# Heavy- and light-chain replacements in an antibody against a nucleotidyltransferase domain-containing protein

Target, a nucleotidyltransferase domain-containing protein from Chloroflexota: MSAAQKQGVSADTLNKIVEKLVALASPSKIILFGSNARGEATPRSDLDILVIERELTTQHAEALRLGRALRHFMLPIDLVVVSETQFNRYRQVPGTVYYNSQKEGRVLYAQ

Starting antibody Fv, heavy then light, each chain numbered sequentially from its first residue: VH: QVQLQESGPGLVKPSQTLSLTCTVSAYSITSEGLWNWIRQHPGKGLEWIGYINAGGNIFYNPSLKSRVTISRDTSKNQFSLKLSSVTAADTAVYYCARLGLSSPANSWGQGTTLTVSS VL: DIQMTQSPSSLSASVGDRVTITCRASQNILSYLAWYQQKPGKVPKPLIYSASKLHSGVPSRFSGSGSGTDFTLTISSLQPEDVATYFCHQSFSRPFTFGAGTKLELK

The predicted pose of the binder on its target:
């Protein structure tokens, strides 16, 4: 068994992260993306999570607020928070995180 | 352990507004969790009414959305349900509950029976 | 809305029997599925969370399995105190929904 096959984050931990986000925000969808979603994560990889919210007034402030709430997991979480409008606008544009998360992402939660 | 207790009237007349309050102890409703209202009609299954989350966001069952209001009073660590224009079809046991999505968080109040009768 | 279809609606079994109750979701709910036990006049008691994980204090004769759309609650050896109605519950998508219940009786 190689180091590349070790899970960076357990399914139980992902469920706890999702539940925390749903408890503090209004996500319509939460998607795991990046190397963890592709099965290519190493021990040094970030845990890339996209949070899509129906309405979002200040993207940066929301990402900081939710990021602080996830700090106690002690994981390198890369949290991207966007509105449904922004996600829908760019999900068809190759090279964006929105396109890649739609194509390769793993849905953790959907409304 | 998180404890929840419903309070409110047991009898309401048709067309009136049902008002229930859930008092939560041993845990802050703003810290974490989904704070739910659920009802069970006599001899039947359970129906989710809605929740307010720790962040203050509110969601309703679409079947009841036009008549239901959920709110909270964080200073009293309470959340509340109002259901307007009640009919006999609203007769049920009403529960407040903290429910997890995929975690073991699960705490229910004892339930309070609401009867809608003239 | 995600419809949760339980079967059977009722069943009778003897002490010691293996009992299986099924729940089907109308769309993929991953593992966001819980099982509850309810006795007359009592609040629902949680048995299983996350499709297969046992709540604290629940006897090990209870187990859950499945993911996606098809889920099963199993009682490996029925005891008299297991006479109750059993409900499944999905928490994947709002509105959260419950199965109609399975009434379990002793023969």
């Amino acid at each position: 068994m190689s180091a590349a096959q070790k899970q960076g984050v357990s399914a139980d931990t992902l469920n706890k992260i999702v539940e925390k986000l749903v408890a503090l925000a209004s996500p319509s969808k939460i998607i795991l993306f990046g190397s963890n979603a592709r099965g290519e994560a190493t021990p040094r990889s970030d845990l890339d999570i996209l949070v899509i919210e129906r309405e979002l007034t200040t993207q940066h402030a929301e990402a900081l607020r939710l990021g602080r709430a996830l700090r106690h997991f002690m994981l390198p979480i890369d949290l991207v928070v966007v509105s449904e409008t922004q996600f829908n606008r760019y999900r068809q544009v190759p090279g964006t995180v929105y396109y890649n998360s739609q194509k390769e992402g793993r849905v953790l939660y959907a409304q | 352990q998180v404890q929840l207790q419903e309070s409110g009237p047991g009898l309401v007349k048709p067309s009136q507004t049902l008002s229930l309050t859930c008092t939560v102890s041993a845990y802050s409703i703003t810290s974490e969790g989904l704070w739910n209202w659920i009802r069970q009609h006599p001899g039947k299954g359970l129906e989710w009414i809605g929740y307010i989350n720790a962040g203050g966001n509110i969601f309703y069952n679409p079947s009841l959305k036009s008549r239901v209001t959920i709110s909270r009073d964080t200073s009293k660590n309470q959340f509340s349900l109002k259901l307007s224009s009640v009919t006999a079809a609203d007769t049920a046991v009403y529960y407040c509950a903290r429910l997890g999505l995929s975690s073991p968080a699960n705490s229910w109040g004892q339930g309070t029976t609401l009867t809608v009768s003239s | 809305d995600i419809q949760m279809t339980q079967s059977p609606s009722s069943l009778s079994a003897s002490v010691g029997d293996r009992v299986t109750i099924t729940c089907r979701a109308s769309q993929n709910i991953l593992s966001y599925l819980a099982w509850y036990q309810q006795k007359p006049g009592k609040v629902p008691k949680p048995l299983i969370y996350s499709a297969s994980k046992l709540h604290s204090g629940v006897p090990s004769r209870f187990s859950g399995s499945g993911s996606g759309t098809d889920f099963t609650l199993t009682i490996s050896s029925l005891q008299p105190e297991d006479v109750a109605t059993y409900f499944c519950h999905q928490s994947f998508s709002r509105p959260f929904t419950f199965g109609a219940g399975t009434k379990l009786e002793l023969k």

The structures and the binding effects described here are all computed, not measured, and experiments could show something different.

1. Q: Light F92 sits in CDR-L3 and packs against target residues Y109 and A110. What happens when the larger aromatic tryptophan takes its place, as F92W?
A: The replacement is predicted to be strongly deleterious, so the baseline stays as it is. The model finds no reliable placement for the complex, which leaves no new contacts to read. One possible reason is size: tryptophan is bulkier than phenylalanine, and this spot may not have room for it.

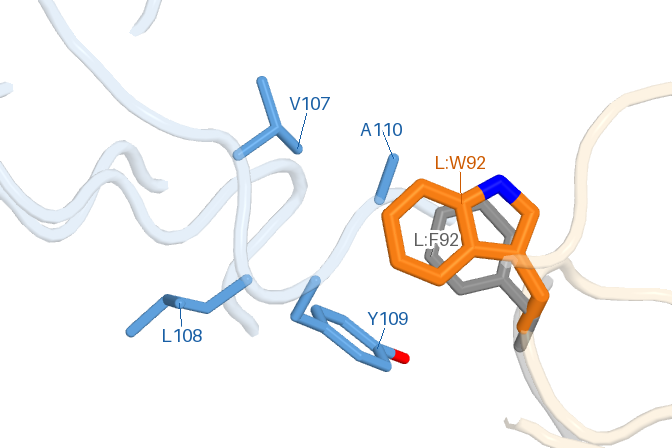
Close-up of light F92W, with the old side chain gray, the new one orange and target residues V107, L108, Y109 and A110 blue. Each close-up shows one of several predicted models, with close polar atoms joined by dashes; only those that persist from model to model count as bonds in the text.

2. Q: Heavy S103, in CDR-H3, hydrogen-bonds to target E19 through both its backbone and its side chain. How does S103K, which brings a long, positively charged side chain close to an acidic residue, compare?
A: Predicted affinity decreases by a large margin, and the variant is not kept. Opposite charges might be expected to attract, yet the model cannot settle on a trustworthy pose. Lysine is much larger than serine, so crowding is a plausible cause, though the contacts cannot confirm it.

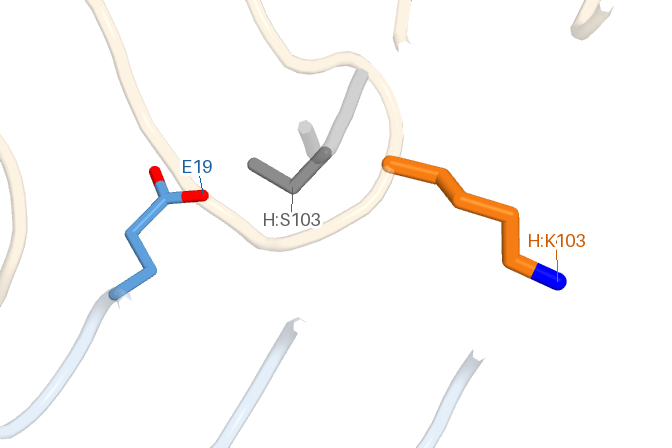
Heavy S103K laid onto the earlier design's pose, with target residue E19.

3. Q: Heavy G100 is also in CDR-H3, where it only grazes target E19. What does G100S do by giving this position a small side chain?
A: By the score, the variant is inferior to the baseline, which remains unchanged. S100 itself touches E19 as lightly as glycine does. The losses are elsewhere: heavy S103 gives up both of its hydrogen bonds to E19, and heavy L34 no longer packs on A23. Glycine has no side chain, so adding even a small one may disturb how the neighboring residues sit.

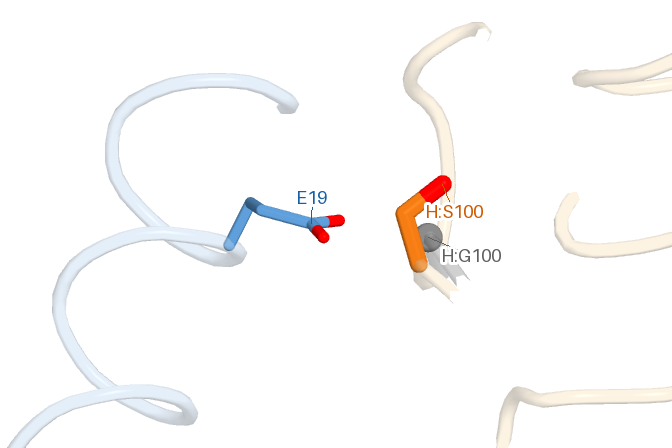
Heavy G100S beside target residue E19.

4. Q: Heavy S31, in CDR-H1, has no steady contact with the target in the baseline model. Does S31M, with its longer and more hydrophobic side chain, change the picture?
A: It is predicted to be neutral, and serine stays. M31 comes only marginally close to target K20 and L24. A side chain that makes so little contact would be expected to have little effect.

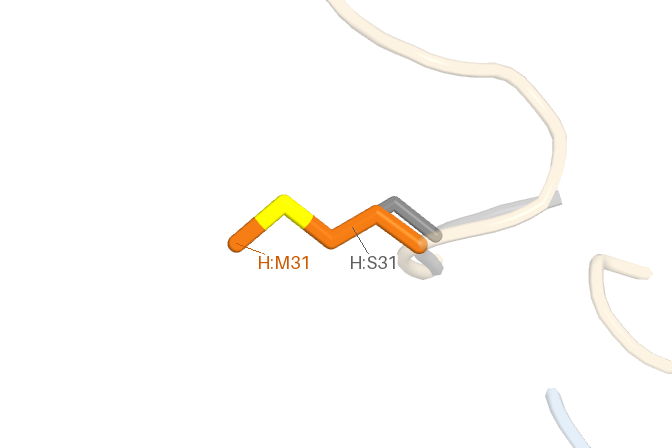
Heavy S31M in CDR-H1, with no target residue close enough to be drawn.

5. Q: In CDR-H2, heavy G55 pairs with target A23 through a hydrogen bond between the two backbones. What follows from G55S?
A: This replacement is predicted to be deleterious, and the baseline keeps its glycine. The new serine does find partners: its side chain hydrogen-bonds to the backbone of L24 and to R65, and it packs on L24. The backbone pairing with A23, however, is gone. The new contacts apparently do not make up for that loss.

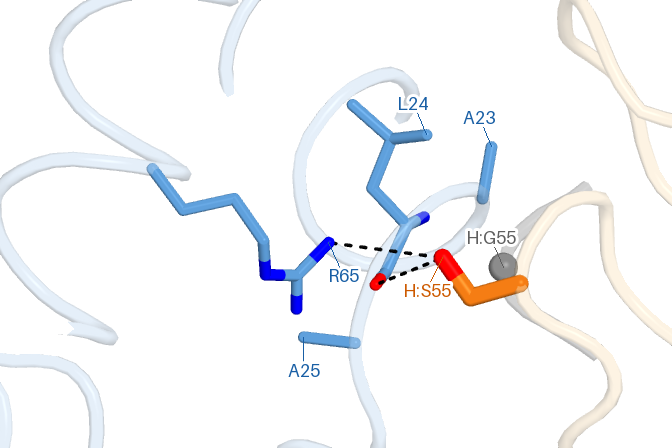
Heavy G55S with target residues A23, L24, A25 and R65.

6. Q: Position 103 of the heavy chain comes up again, with S103 still hydrogen-bonded to E19 through backbone and side chain. How does S103Y fare, with a hydroxyl group like serine's but on a large aromatic ring?
A: The variant is far inferior by the score and is set aside. Again the modelled complex has no dependable arrangement. Tyrosine and lysine differ in charge and character but are both much bigger than serine, so limited space is the reading that fits both results.

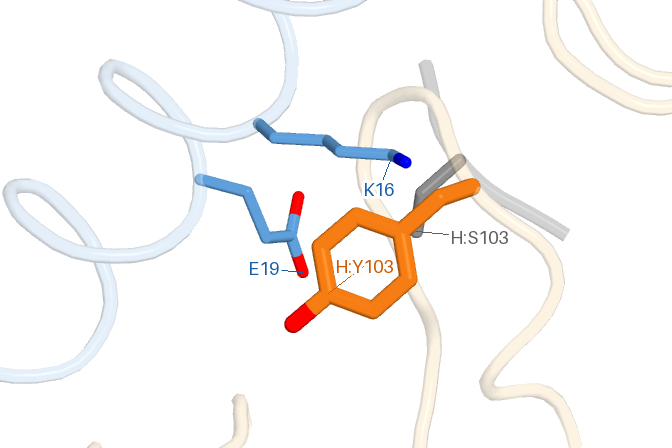
Heavy S103Y with target residues K16 and E19.

7. Q: Light L30, in CDR-L1, packs its hydrophobic side chain on target L108. What does L30D do, with a negative charge in that place?
A: Predicted affinity drops sharply, and leucine is retained. No credible pose emerges, so there are no contacts to compare. A charged side chain is a poor match for a hydrophobic neighbor such as L108, which probably contributes to the result.

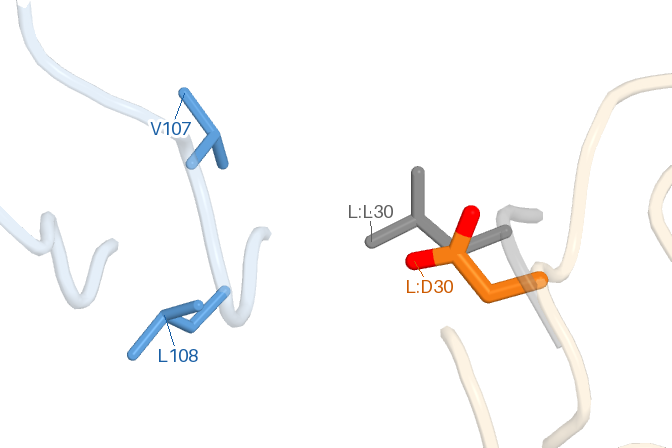
Light L30D with target residues V107 and L108.

8. Q: Heavy S102, in CDR-H3, packs on target N15. How does S102T, which adds a single methyl group, compare with the baseline?
A: It is predicted to be beneficial, and T102 is carried forward into a new baseline. Threonine still packs on N15, and its backbone now also hydrogen-bonds to E19. That extra bond may explain the gain, although the backbone, not the new side chain, is what makes it.

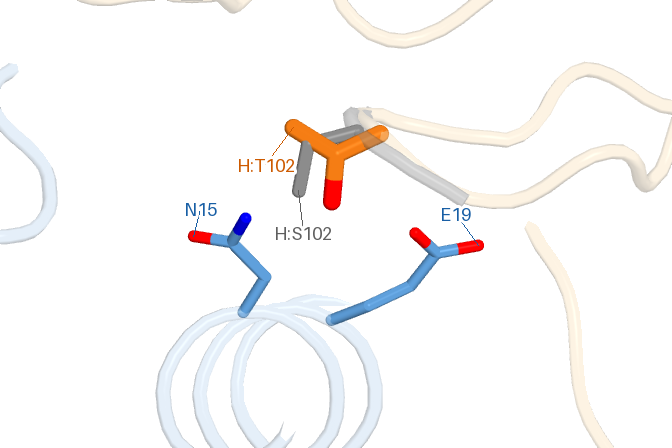
Heavy S102T with target residues N15 and E19.

9. Q: The baseline now has heavy T102, which packs on N15 and hydrogen-bonds to E19 through its backbone. What does T102Q bring, with a longer side chain ending in an amide?
A: By the score, the variant is superior to the T102 baseline, so Q102 is carried forward. Glutamine packs on N15 and hydrogen-bonds to it through both side chain and backbone. There is a cost, since the backbone bonds from positions 102 and 103 to E19 are absent from this model. A polar side chain long enough to engage the polar N15 likely outweighs them.

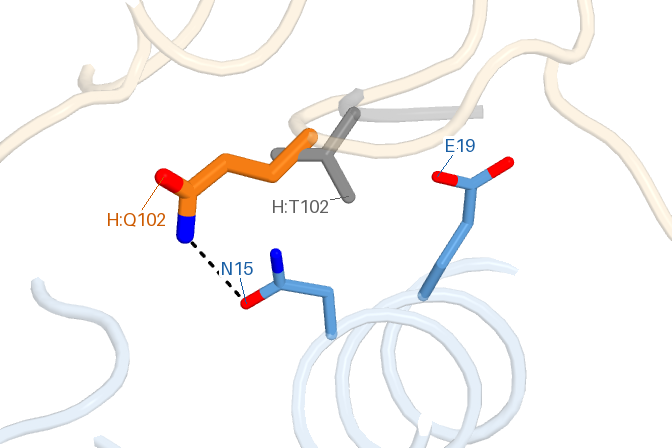
Heavy T102Q with target residues N15 and E19.

10. Q: Heavy E32, in CDR-H1, packs on target K20 in the current baseline model; the starting model also shows a salt bridge between them. What changes with E32D, which keeps the negative charge on a shorter side chain?
A: Predicted affinity increases, and D32 joins Q102 in the baseline. D32 packs on K20 and forms a salt bridge with it, while the backbone of neighboring S31 gains a hydrogen bond to the same lysine. The shorter acid may simply suit the position better, since both residues carry the same charge.

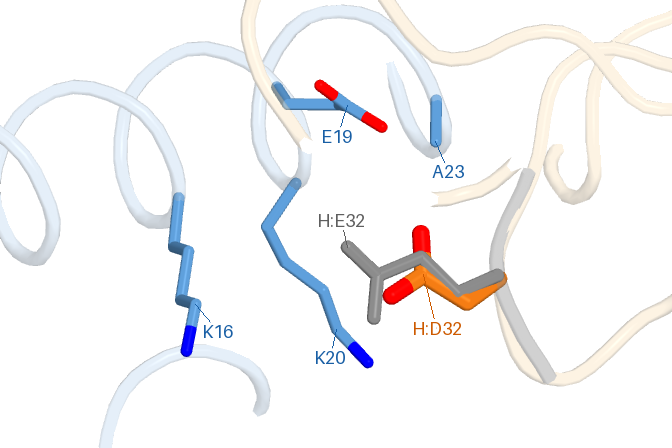
Heavy E32D with target residues K16, E19, K20 and A23.

11. Q: In this new baseline, heavy S31 hydrogen-bonds to target K20 through its backbone. Does S31H, with a larger ring-bearing side chain, alter that?
A: The effect is predicted to be neutral, and S31 stays. H31 keeps the same backbone bond to K20 and adds no other steady contact. Because the backbone makes this bond, the identity of the side chain may matter little.

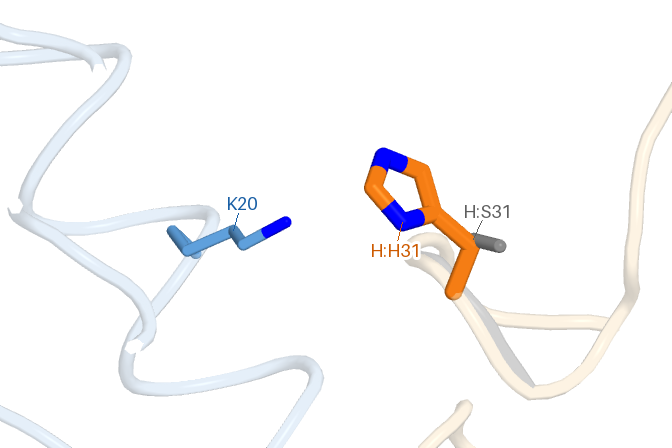
Heavy S31H with target residue K20.

12. Q: Heavy N57, in CDR-H2, hydrogen-bonds to target S26 through its side chain. What does N57Q do, with the same amide group on a longer side chain?
A: Predicted affinity is essentially unchanged, so asparagine remains. Q57 packs on A25 and S26, and its side chain hydrogen-bonds to the backbone of S26. One set of polar contacts seems to have been exchanged for another of similar value.

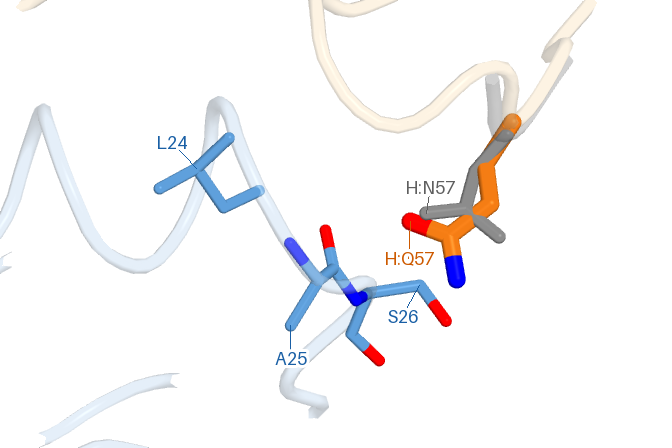
Heavy N57Q with target residues L24, A25 and S26.

13. Q: Heavy A105, toward the end of CDR-H3, makes only slight contact with target E19. How does A105Y, a far larger aromatic residue, compare?
A: It is predicted to be strongly deleterious, and A105 is kept. Y105 has no steady contact with the target. Two contacts vanish elsewhere: heavy D32 no longer packs on K20, and light Y32 no longer packs on Y109. Placing so large a side chain where alanine was may shift the surrounding loops, an effect felt on both chains.

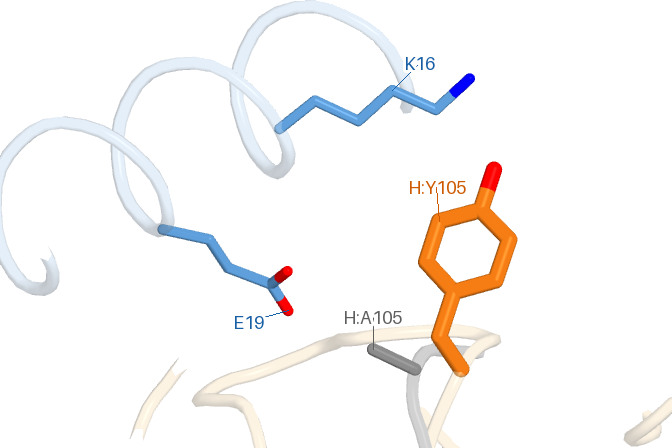
Heavy A105Y with target residues K16 and E19.

14. Q: Heavy T30, in CDR-H1, lies at the margin of the interface and just reaches target L24. What does the more hydrophobic T30I do?
A: The baseline and the variant are predicted to perform about equally, and threonine stays. I30 meets L24 as faintly as T30 does, so a neutral result is unsurprising.

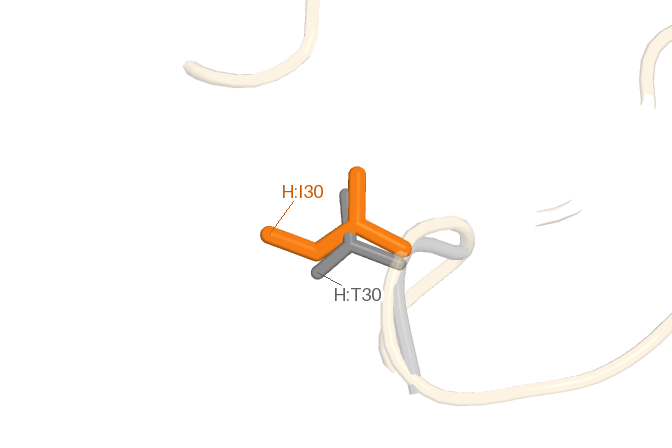
Heavy T30I in CDR-H1, with no target residue close enough to be drawn.

15. Q: Heavy N57, with its side-chain hydrogen bond to S26, is replaced once more. What is the effect of N57K, which puts a positive charge at this position?
A: This too is predicted to be neutral, and N57 remains. K57 makes only passing contact with S26, and the hydrogen bond is lost. Since losing it leaves the prediction level, that bond probably contributes little.

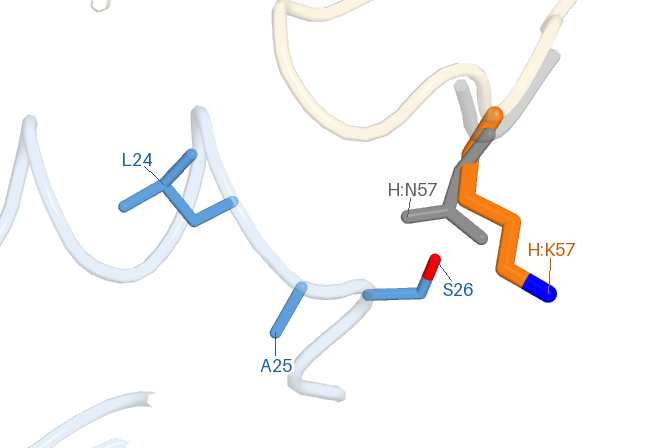
Heavy N57K with target residues L24, A25 and S26.

16. Q: Heavy L34, in CDR-H1, packs on target V22 and A23. Does L34I, a hydrophobic residue of the same size but a different shape, behave differently?
A: No clear difference is predicted, and leucine stays in the baseline. I34 still packs on A23 but no longer on V22. Keeping a hydrophobic side chain of equal size is likely enough to hold the result steady.

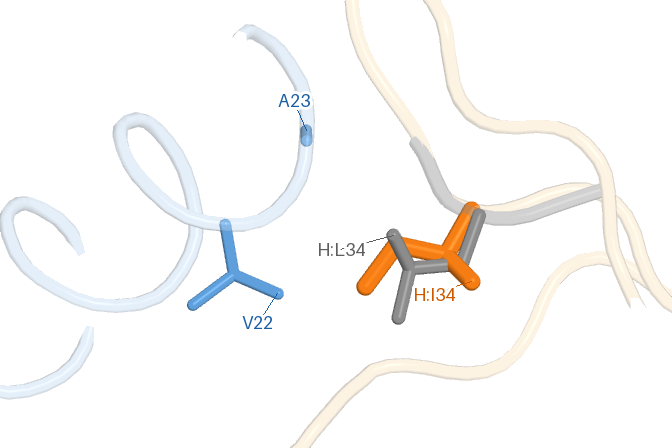
Heavy L34I with target residues V22 and A23.

17. Q: Light L30 returns, now touching target V107 and L108 only lightly in the baseline model. What does L30M do, with a longer and more flexible hydrophobic side chain?
A: Predicted affinity stays about level, and L30 is kept. M30 packs on L108, yet the fuller contact brings no visible gain. Set beside L30D, the result suggests that the position tolerates a change of shape better than a change to a charged residue.

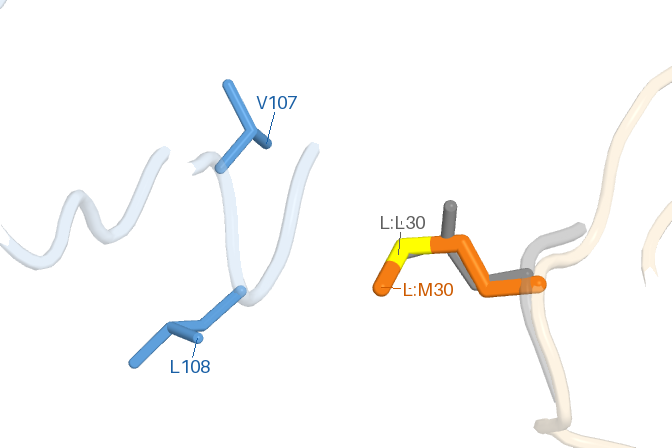
Light L30M with target residues V107 and L108.

18. Q: Heavy F59, in CDR-H2, lies close to target S26 with little real contact. What does F59Y add with its hydroxyl group?
A: The replacement is predicted to be neutral, and F59 stays. Y59 does form a hydrogen bond to S26, but the score does not register a benefit. As at heavy 57, a bond to S26 appears to count for little.

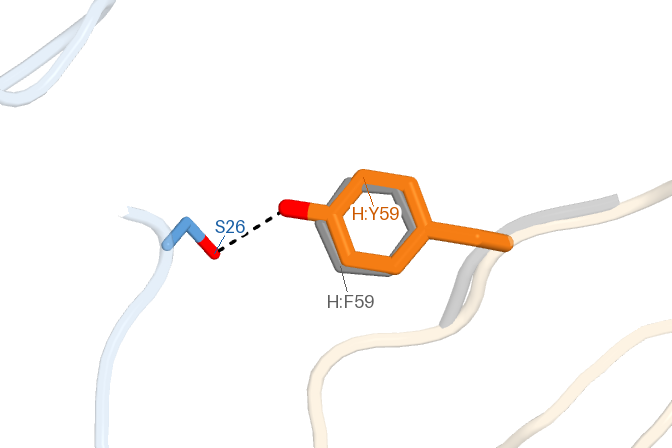
Heavy F59Y with target residue S26.

The best design overall carries two changes from the start, heavy S102Q/E32D, and is predicted to be far superior to the starting antibody. In its model, Q102 hydrogen-bonds to N15 through its side chain and to E19 through its backbone, S103 has both of its bonds to E19, and D32 holds its salt bridge with K20.

Final antibody Fv, heavy then light: VH: QVQLQESGPGLVKPSQTLSLTCTVSAYSITSDGLWNWIRQHPGKGLEWIGYINAGGNIFYNPSLKSRVTISRDTSKNQFSLKLSSVTAADTAVYYCARLGLQSPANSWGQGTTLTVSS VL: DIQMTQSPSSLSASVGDRVTITCRASQNILSYLAWYQQKPGKVPKPLIYSASKLHSGVPSRFSGSGSGTDFTLTISSLQPEDVATYFCHQSFSRPFTFGAGTKLELK

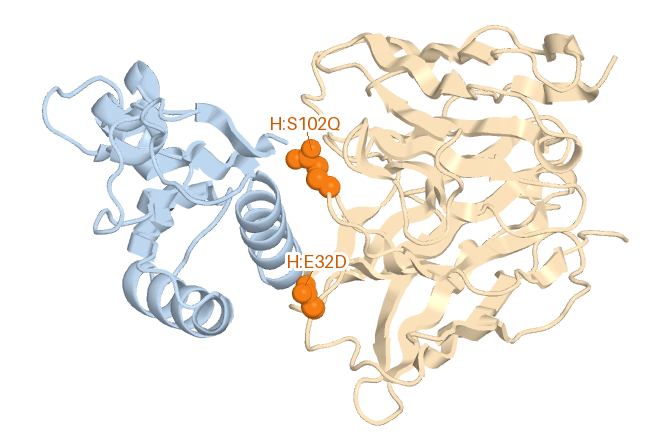
The whole final complex, with the target pale blue, the binder pale orange and the side chains that differ from the start, heavy Q102 and D32, as orange spheres.

What does this target want from a binder? The predictions favor a polar CDR-H3 tip facing N15 and E19. Heavy 102 does best with glutamine, a side chain long enough to hydrogen-bond with N15. Heavy 103 favors the small, polar serine, since both larger replacements fail badly. Heavy 100 and 105 also favor staying small, as glycine and alanine. Next to them, heavy 32 calls for a negative charge to meet K20, with aspartate preferred over glutamate.

Around A23, the predictions favor glycine at heavy 55, where the backbone pairing is lost with serine, and a hydrophobic residue at heavy 34, where leucine and isoleucine perform alike. On the light chain, position 30 suits leucine or methionine but not aspartate, and position 92 favors phenylalanine over tryptophan.

Heavy 30, 31, 57 and 59 are forgiving in the replacements tried, so new contacts there, including those to S26, should not be expected to add much. Heavy N53 and L101 and light K53 and R94 also make modelled contacts, but none of them is varied here, so their importance remains open. The main things to avoid are bulk in CDR-H3 at 103 and 105, a negative charge at light 30, and the assumption that an added contact always means stronger predicted binding.